# Nanobody mutations against an ABM domain-containing protein

The target is an ABM domain-containing protein from Actinomycetes.

Target sequence: MTTNQNTNQNTDGAGSDEPVALYGFLTPKDGHREQLRELLASLVEPSRSHRGSLVYRLQEQEDGRFFLYELWASRAELALHHGTAVLKDVLARLPEHLAGAPEAYEGRLVGE

Starting nanobody, numbered sequentially along the chain: QVQLQESGGGLVQPGSSLRLSCAASGFRFEFYTMHWVRQAPGKGPEWVSSISAKGKTINYATSVKGRFSISRDNPSKTLYLQMNSLRPEDSAVYYCAAQYAWGFGPDLDNFAYRGQGTQVTVSS

All structures and binding effects here come from computation rather than measurement.

## CDR3 at the target's strands, CDR1 near its helix

Is the nanobody's CDR3 mutation W102Y likely to gain or lose affinity against the parent, here the starting design?

Prediction: Likely to lose a great deal. In the parent, W102 lies against target L22, Y23, G24, L26, L68, P102 and A104, a mostly nonpolar surface built largely from strands, and hydrogen-bonds to target E70. Tyrosine is also aromatic and can donate a hydrogen bond, yet this design cannot be placed reliably on the target. Ring size and donor position may both matter.

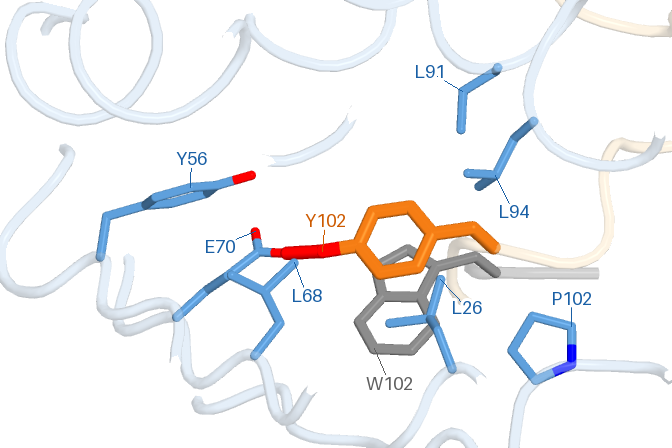
W102Y, with the old side chain in gray, the new one in orange and target residues, including L26, L68 and E70, in blue. The close-ups each come from a single predicted structure, whose polar contacts are dashed; a bond that most other predictions lack is treated as absent in the text.

Which tag suits W102K against the parent: better, worse or tie?

Prediction: Worse, by far. Lysine replaces a broad, flat ring with a flexible charged chain. It could in principle pair with target E70, but no dependable binding arrangement emerges, perhaps because burying a charge among leucines is costly.

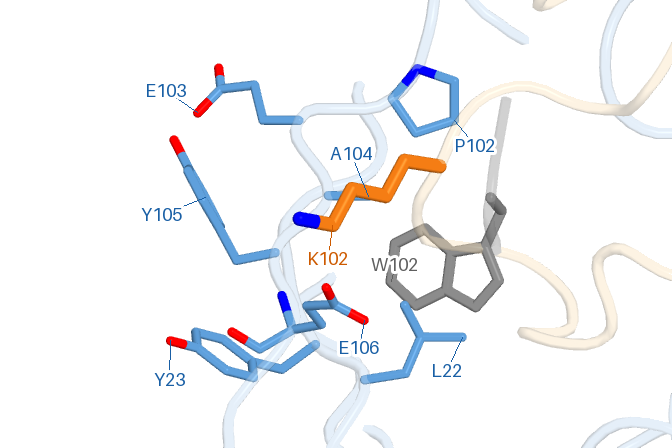
W102K laid onto the parent's pose, with target L22, Y23 and A104.

I'm curious: does W102R leave the target bound more firmly than the parent does?

Prediction: No, much less firmly. Arginine has a flat end that donates hydrogen bonds, but its charge seems a poor match for the nonpolar target surface that tryptophan covers. Its own contacts are uncertain.

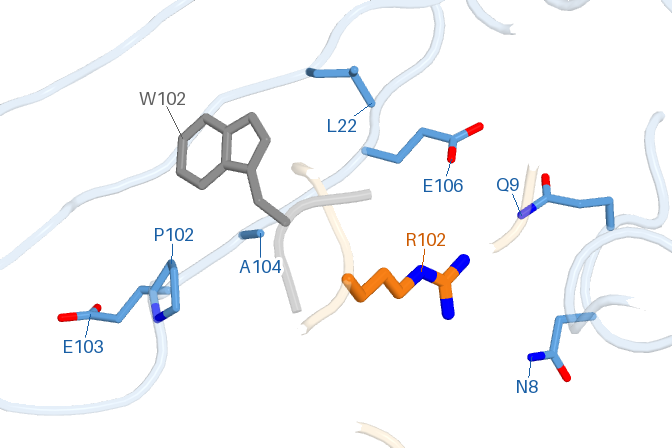
W102R with target L22, P102, E103 and A104.

Can Y32R, in the nanobody's CDR1, out-bind the parent?

Prediction: No, it falls far short. Y32 only grazes A92 and P95 on a target helix, and the mutant's placement is unclear. Such light contact does not explain so large a loss; the tyrosine may help support the nanobody's own loops.

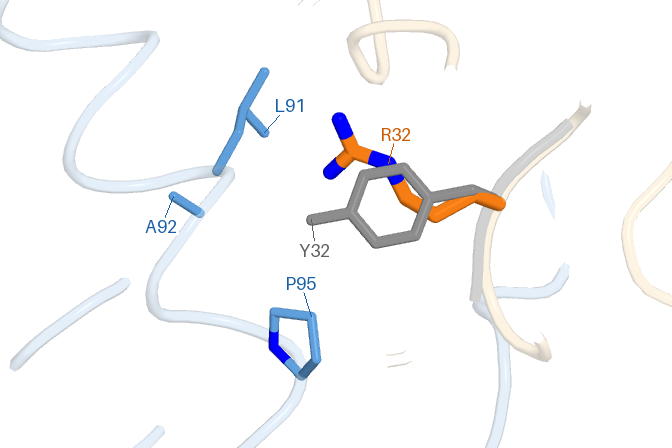
Y32R laid onto the parent's pose, with target L91, A92 and P95.

Is W102L, back in CDR3, likely to gain or lose affinity?

Prediction: Likely to lose heavily. Leucine is chemically compatible with target L22, L26 and L68, but it is smaller than tryptophan and cannot hydrogen-bond to E70. No trustworthy complex results, suggesting that hydrophobicity alone is insufficient.

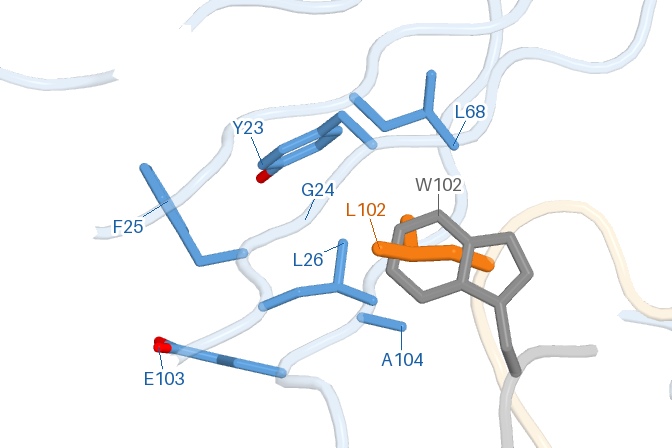
W102L with target G24, L26, L68 and A104.

How does the CDR1 mutation F31N rate: better, worse or tie?

Prediction: Far worse. The nanobody's F31 rests on target P95, L98, G100 and A101, where a helix gives way to a loop. Small, polar asparagine probably cannot replace a ring spread across that surface, and the design has no well-defined binding position.

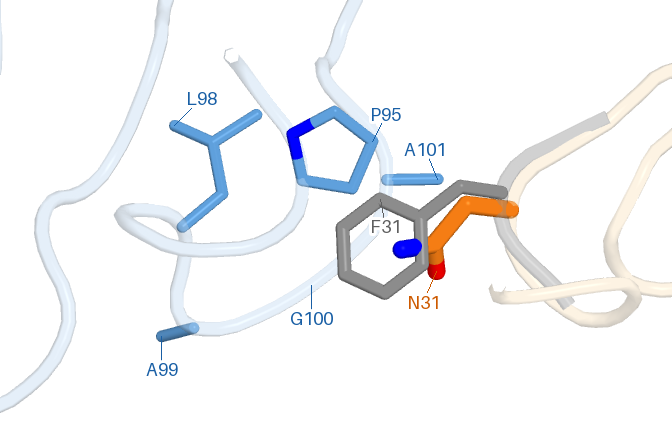
F31N overlaid on the parent's pose, with target P95, L98, G100 and A101.

## The rim and the strand surface

Does Y113S, in CDR3, hold the target more firmly than the parent does?

Prediction: No, far less firmly. Y113 merely brushes target A92, and the serine design cannot be positioned with confidence. The contacts leave this loss unexplained, though removing a large ring could alter the shape of CDR3.

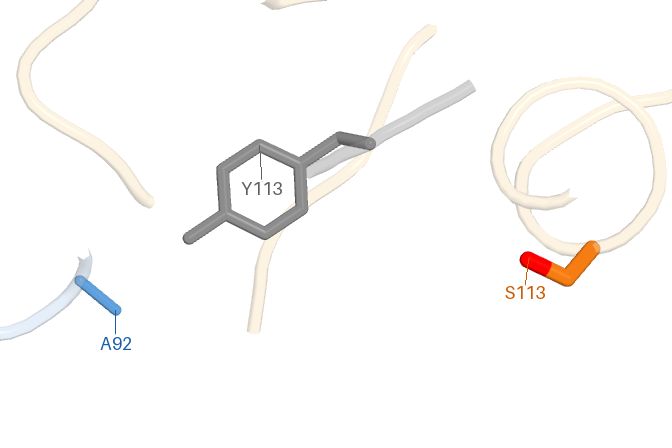
Y113S overlaid on the parent's pose, with target A92.

Can the W102I design out-bind the parent?

Prediction: No, it falls well short, with no settled position on the target. Isoleucine is nonpolar but branches close to the backbone. It probably lacks the reach of tryptophan across the target's strands, and its side chain offers E70 no donor.

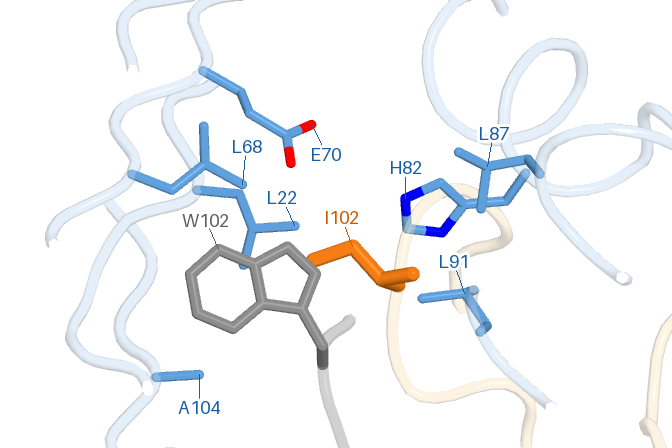
W102I laid onto the parent's pose, with target L22, L68 and E70.

Is affinity likely to rise or fall with W102H?

Prediction: Likely to fall sharply. Histidine keeps a ring nitrogen that could bond to target E70, but the model is too uncertain to support that contact. Its smaller, more polar ring would presumably cover less of the surrounding leucines.

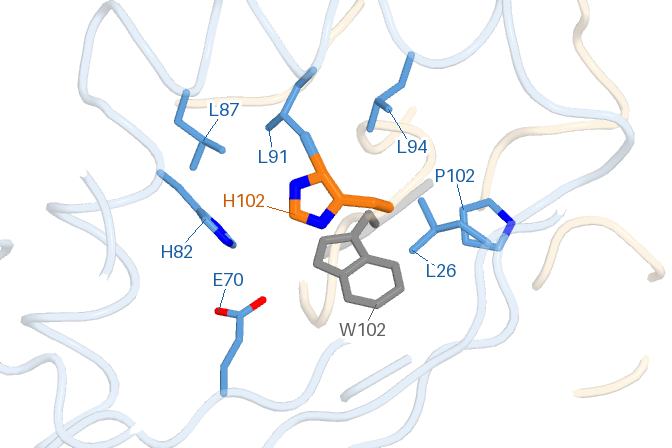
W102H with target L26, E70, H82 and P102.

Is W102A better than the parent, worse, or a tie?

Prediction: Much worse. Trimming the side chain to a methyl group removes both the ring that covers the target's strands and the donor for E70. Nothing convincing replaces them in the model, which argues against crowding as the problem with the earlier replacements.

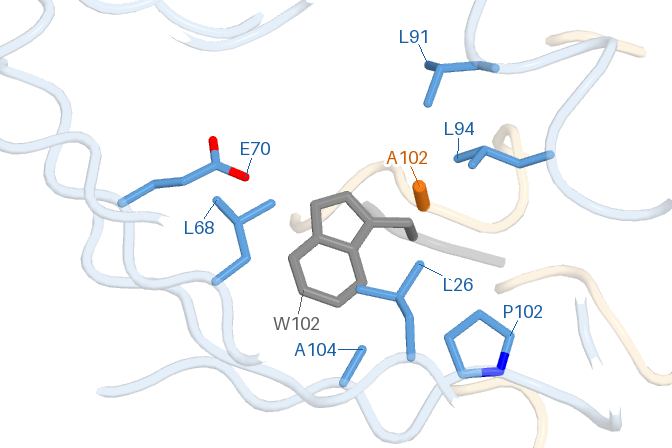
W102A with target L26, L68, E70 and A104.

## CDR2 and the surface around the target's L98–P102 loop

Would the CDR2 mutation A53L leave the target more firmly bound?

Prediction: No, less firmly. The nanobody's A53 makes only glancing contact with target A101. Leucine might seem able to extend that contact, but the design yields no reliable complex in which to see it.

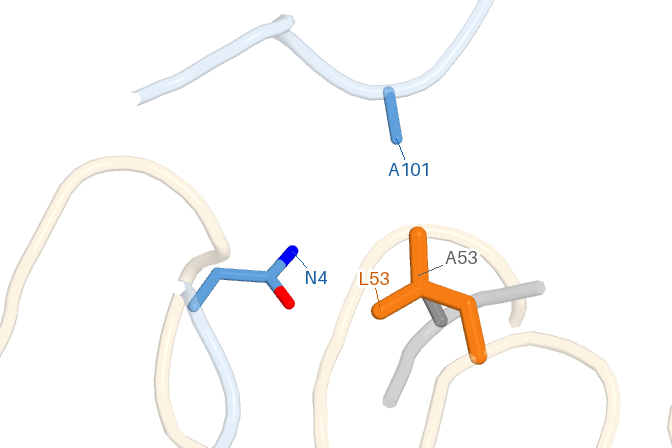
A53L with target N4 and A101.

Can A53W, with a still larger side chain, out-bind the parent?

Prediction: No, it falls short, and its placement is also doubtful. The faint contact between alanine and target A101 explains little, but losses with both leucine and tryptophan suggest limited room, either at the interface or within the nanobody.

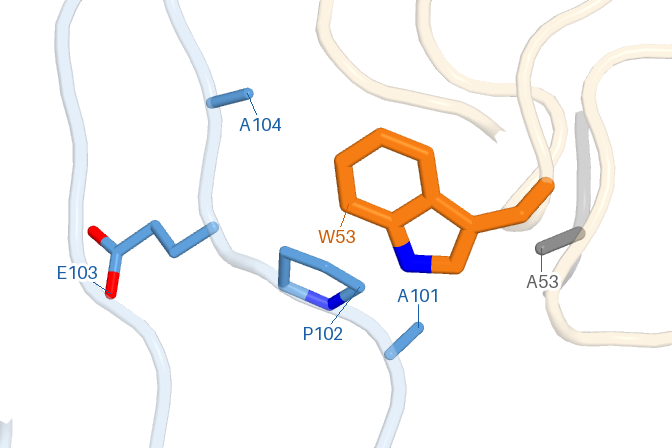
A53W with target A101, P102, E103 and A104.

Is the CDR3 mutation W102V likely to gain or lose affinity?

Prediction: Likely to lose much of it. Valine is short, has no side-chain donor for target E70 and gives no clear binding mode. Aromatic, aliphatic and charged replacements all fare badly, so the site appears to need tryptophan's combination of breadth, flatness and hydrogen bonding.

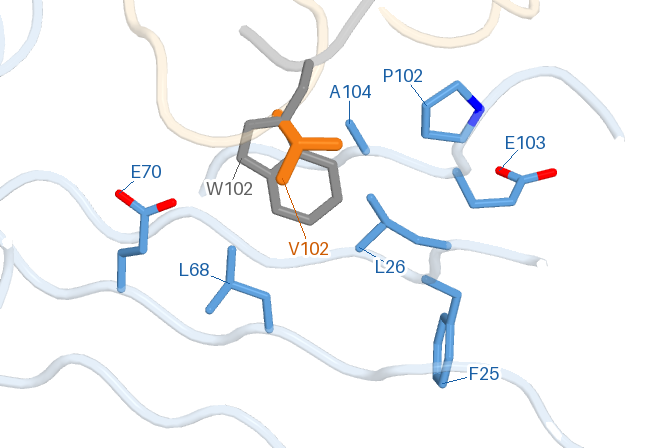
W102V with target F25, L26, L68 and E70.

Which tag fits F31G in CDR1: better, worse or tie?

Prediction: Worse, by a wide margin. Glycine removes the ring that meets target P95 and the following loop, and the fit becomes uncertain. Extra backbone flexibility may contribute, but lost packing would account for both this design and F31N.

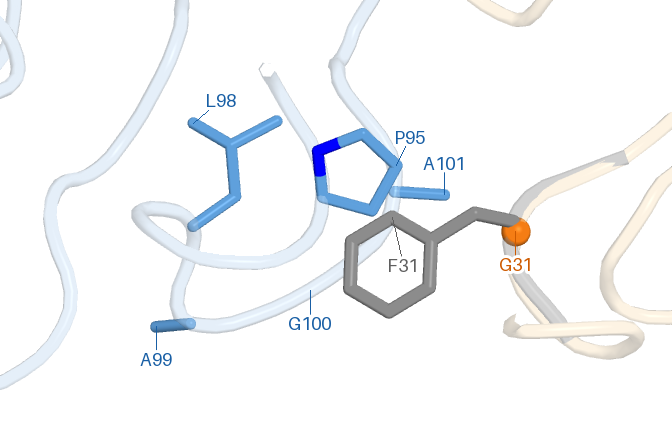
F31G laid onto the parent's pose, with target P95, L98 and G100.

## Along the target's K88–E96 stretch

The parent is still the starting design. Does Y100D, in CDR3, bind the target more firmly?

Prediction: Yes, more firmly. The nanobody's Y100 lies against target L91, L94 and P95. Aspartate keeps the L91 contact and forms a salt bridge with target K88, a charge pairing that plausibly outweighs the lost ring. The nanobody also shifts: its Y32 settles onto target P95, and its F31 trades target A101 for A99. That repositioning may share in the gain. Y100D is carried forward as the new parent.

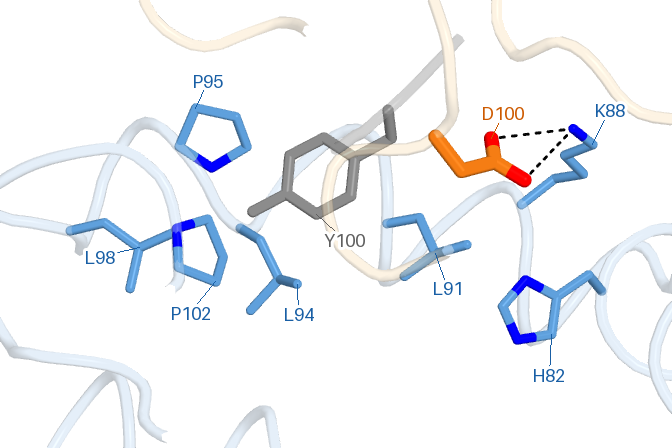
Y100D with target K88, L91, L94 and P95.

Can adding R28K, in CDR1, out-bind this parent?

Prediction: Yes, it can. Arginine and lysine both rest on target P95, and both put a positive charge near target K29, so the like-charge pairing remains. The nanobody shifts again, bringing its N59 against target T7. The unchanged contacts at position 28 do not explain the improvement. The parent becomes Y100D+R28K.

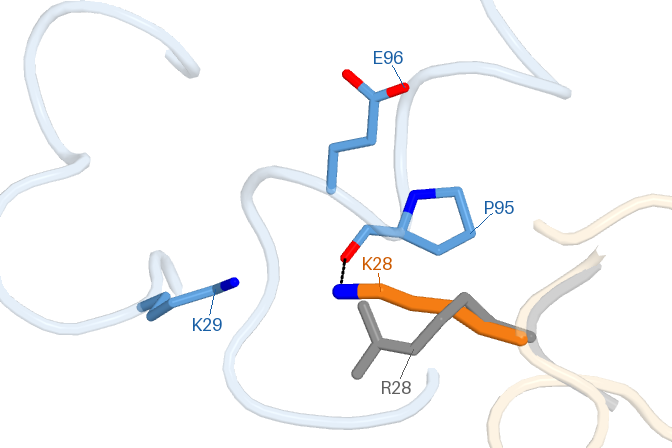
R28K with target K29, P95 and E96.

Is F31K likely to raise or lower this parent's affinity?

Prediction: Likely to lower it greatly. The nanobody's F31 now covers target P95, L98, A99 and G100, an uncharged stretch with no acidic partner for lysine. The mutant's position is unresolved. As with asparagine and glycine, loss of the nonpolar ring is the simplest interpretation.

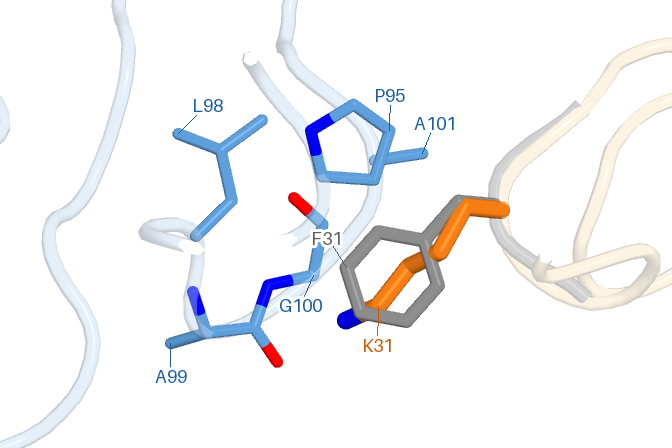
F31K overlaid on the parent's pose, with target P95, L98, A99 and G100.

How does the nanobody's CDR3 mutation A101V rate: better, worse or tie?

Prediction: Better. Alanine reaches only target P95, whereas valine also meets L94 and P102. Its added methyl groups appear to fill nonpolar space between the target's helix and loop. The gain comes even though nanobody F31 loses target A99 and nanobody N59 loses target T7. The parent becomes Y100D+R28K+A101V.

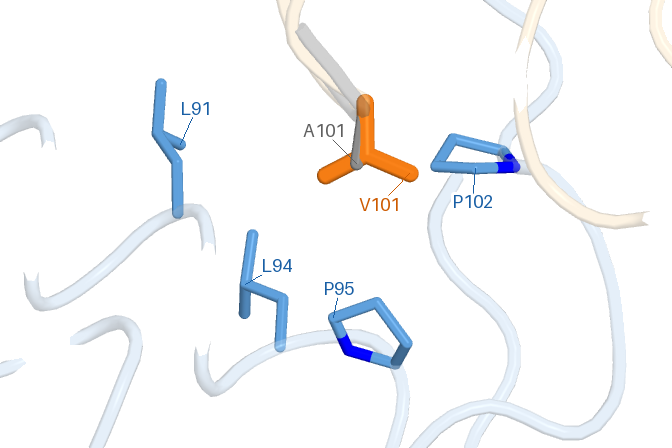
Nanobody A101V with target L91, L94, P95 and P102.

Does N110D, also in CDR3, leave the target bound more firmly than the parent does?

Prediction: No, less firmly. N110 hydrogen-bonds to the backbone of target A79, while its own backbone bonds to target K88. Aspartate exchanges these bonds for a salt bridge with K88, the nanobody shifts, and its F31 regains target A99. Aspartate lacks asparagine's amide donor, and K88 already has the nanobody's D100 as a partner in the parent, so another negative charge may not repay the lost bonds. N110 is retained.

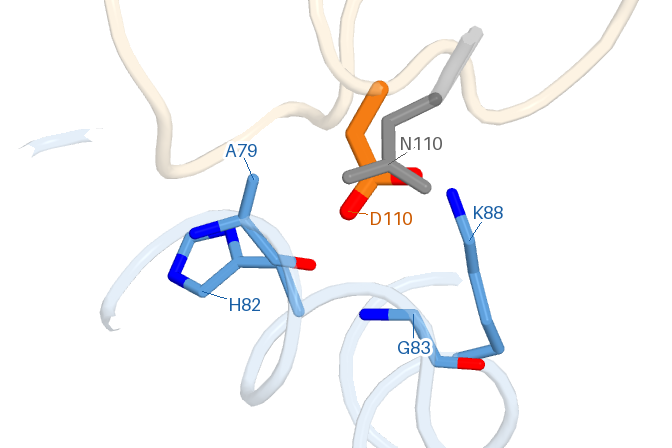
N110D with target A79, H82, G83 and K88.

## The whole interface

The best design overall is R28K+Y100D+A101V. It is predicted to bind far better than the start, and its interface is modelled with confidence.

Final sequence: QVQLQESGGGLVQPGSSLRLSCAASGFKFEFYTMHWVRQAPGKGPEWVSSISAKGKTINYATSVKGRFSISRDNPSKTLYLQMNSLRPEDSAVYYCAAQDVWGFGPDLDNFAYRGQGTQVTVSS

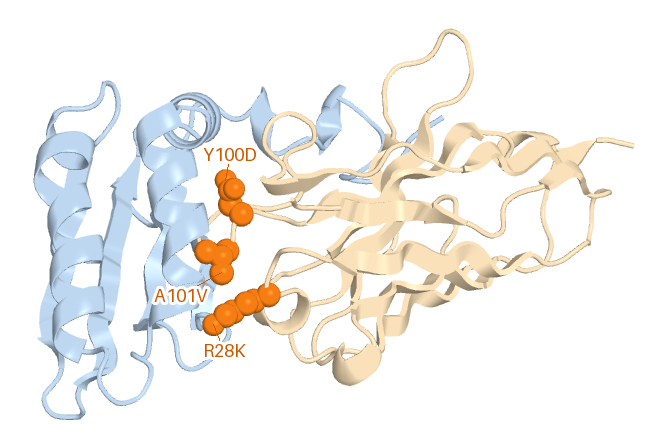
The final complex, with the target in pale blue, the nanobody in pale orange and the side chains of R28K+Y100D+A101V as orange spheres.

The predictions favor a binder with two aromatic anchors: tryptophan at 102, covering the target's strands and bonding to E70, and phenylalanine at 31, lying on target P95 and the adjoining loop. Every replacement tried at either position brings a large predicted loss.

Around these anchors, they favor aspartate at 100 to pair with target K88, valine at 101 to meet target L94, P95 and P102, and neutral asparagine at 110 to bond to the backbone of target A79. Lysine is preferred to arginine at 28, for unclear reasons. In the final model, nanobody F104 also meets target R75, L78 and E106, the backbone of nanobody G105 bonds to E106, and framework W47 touches target N6, but no mutation tests these positions.

The predictions argue against bulky side chains at binder position 53, an aspartate at 110, and treating the binder's Y32 or Y113 as dispensable simply because they make little contact in the starting design.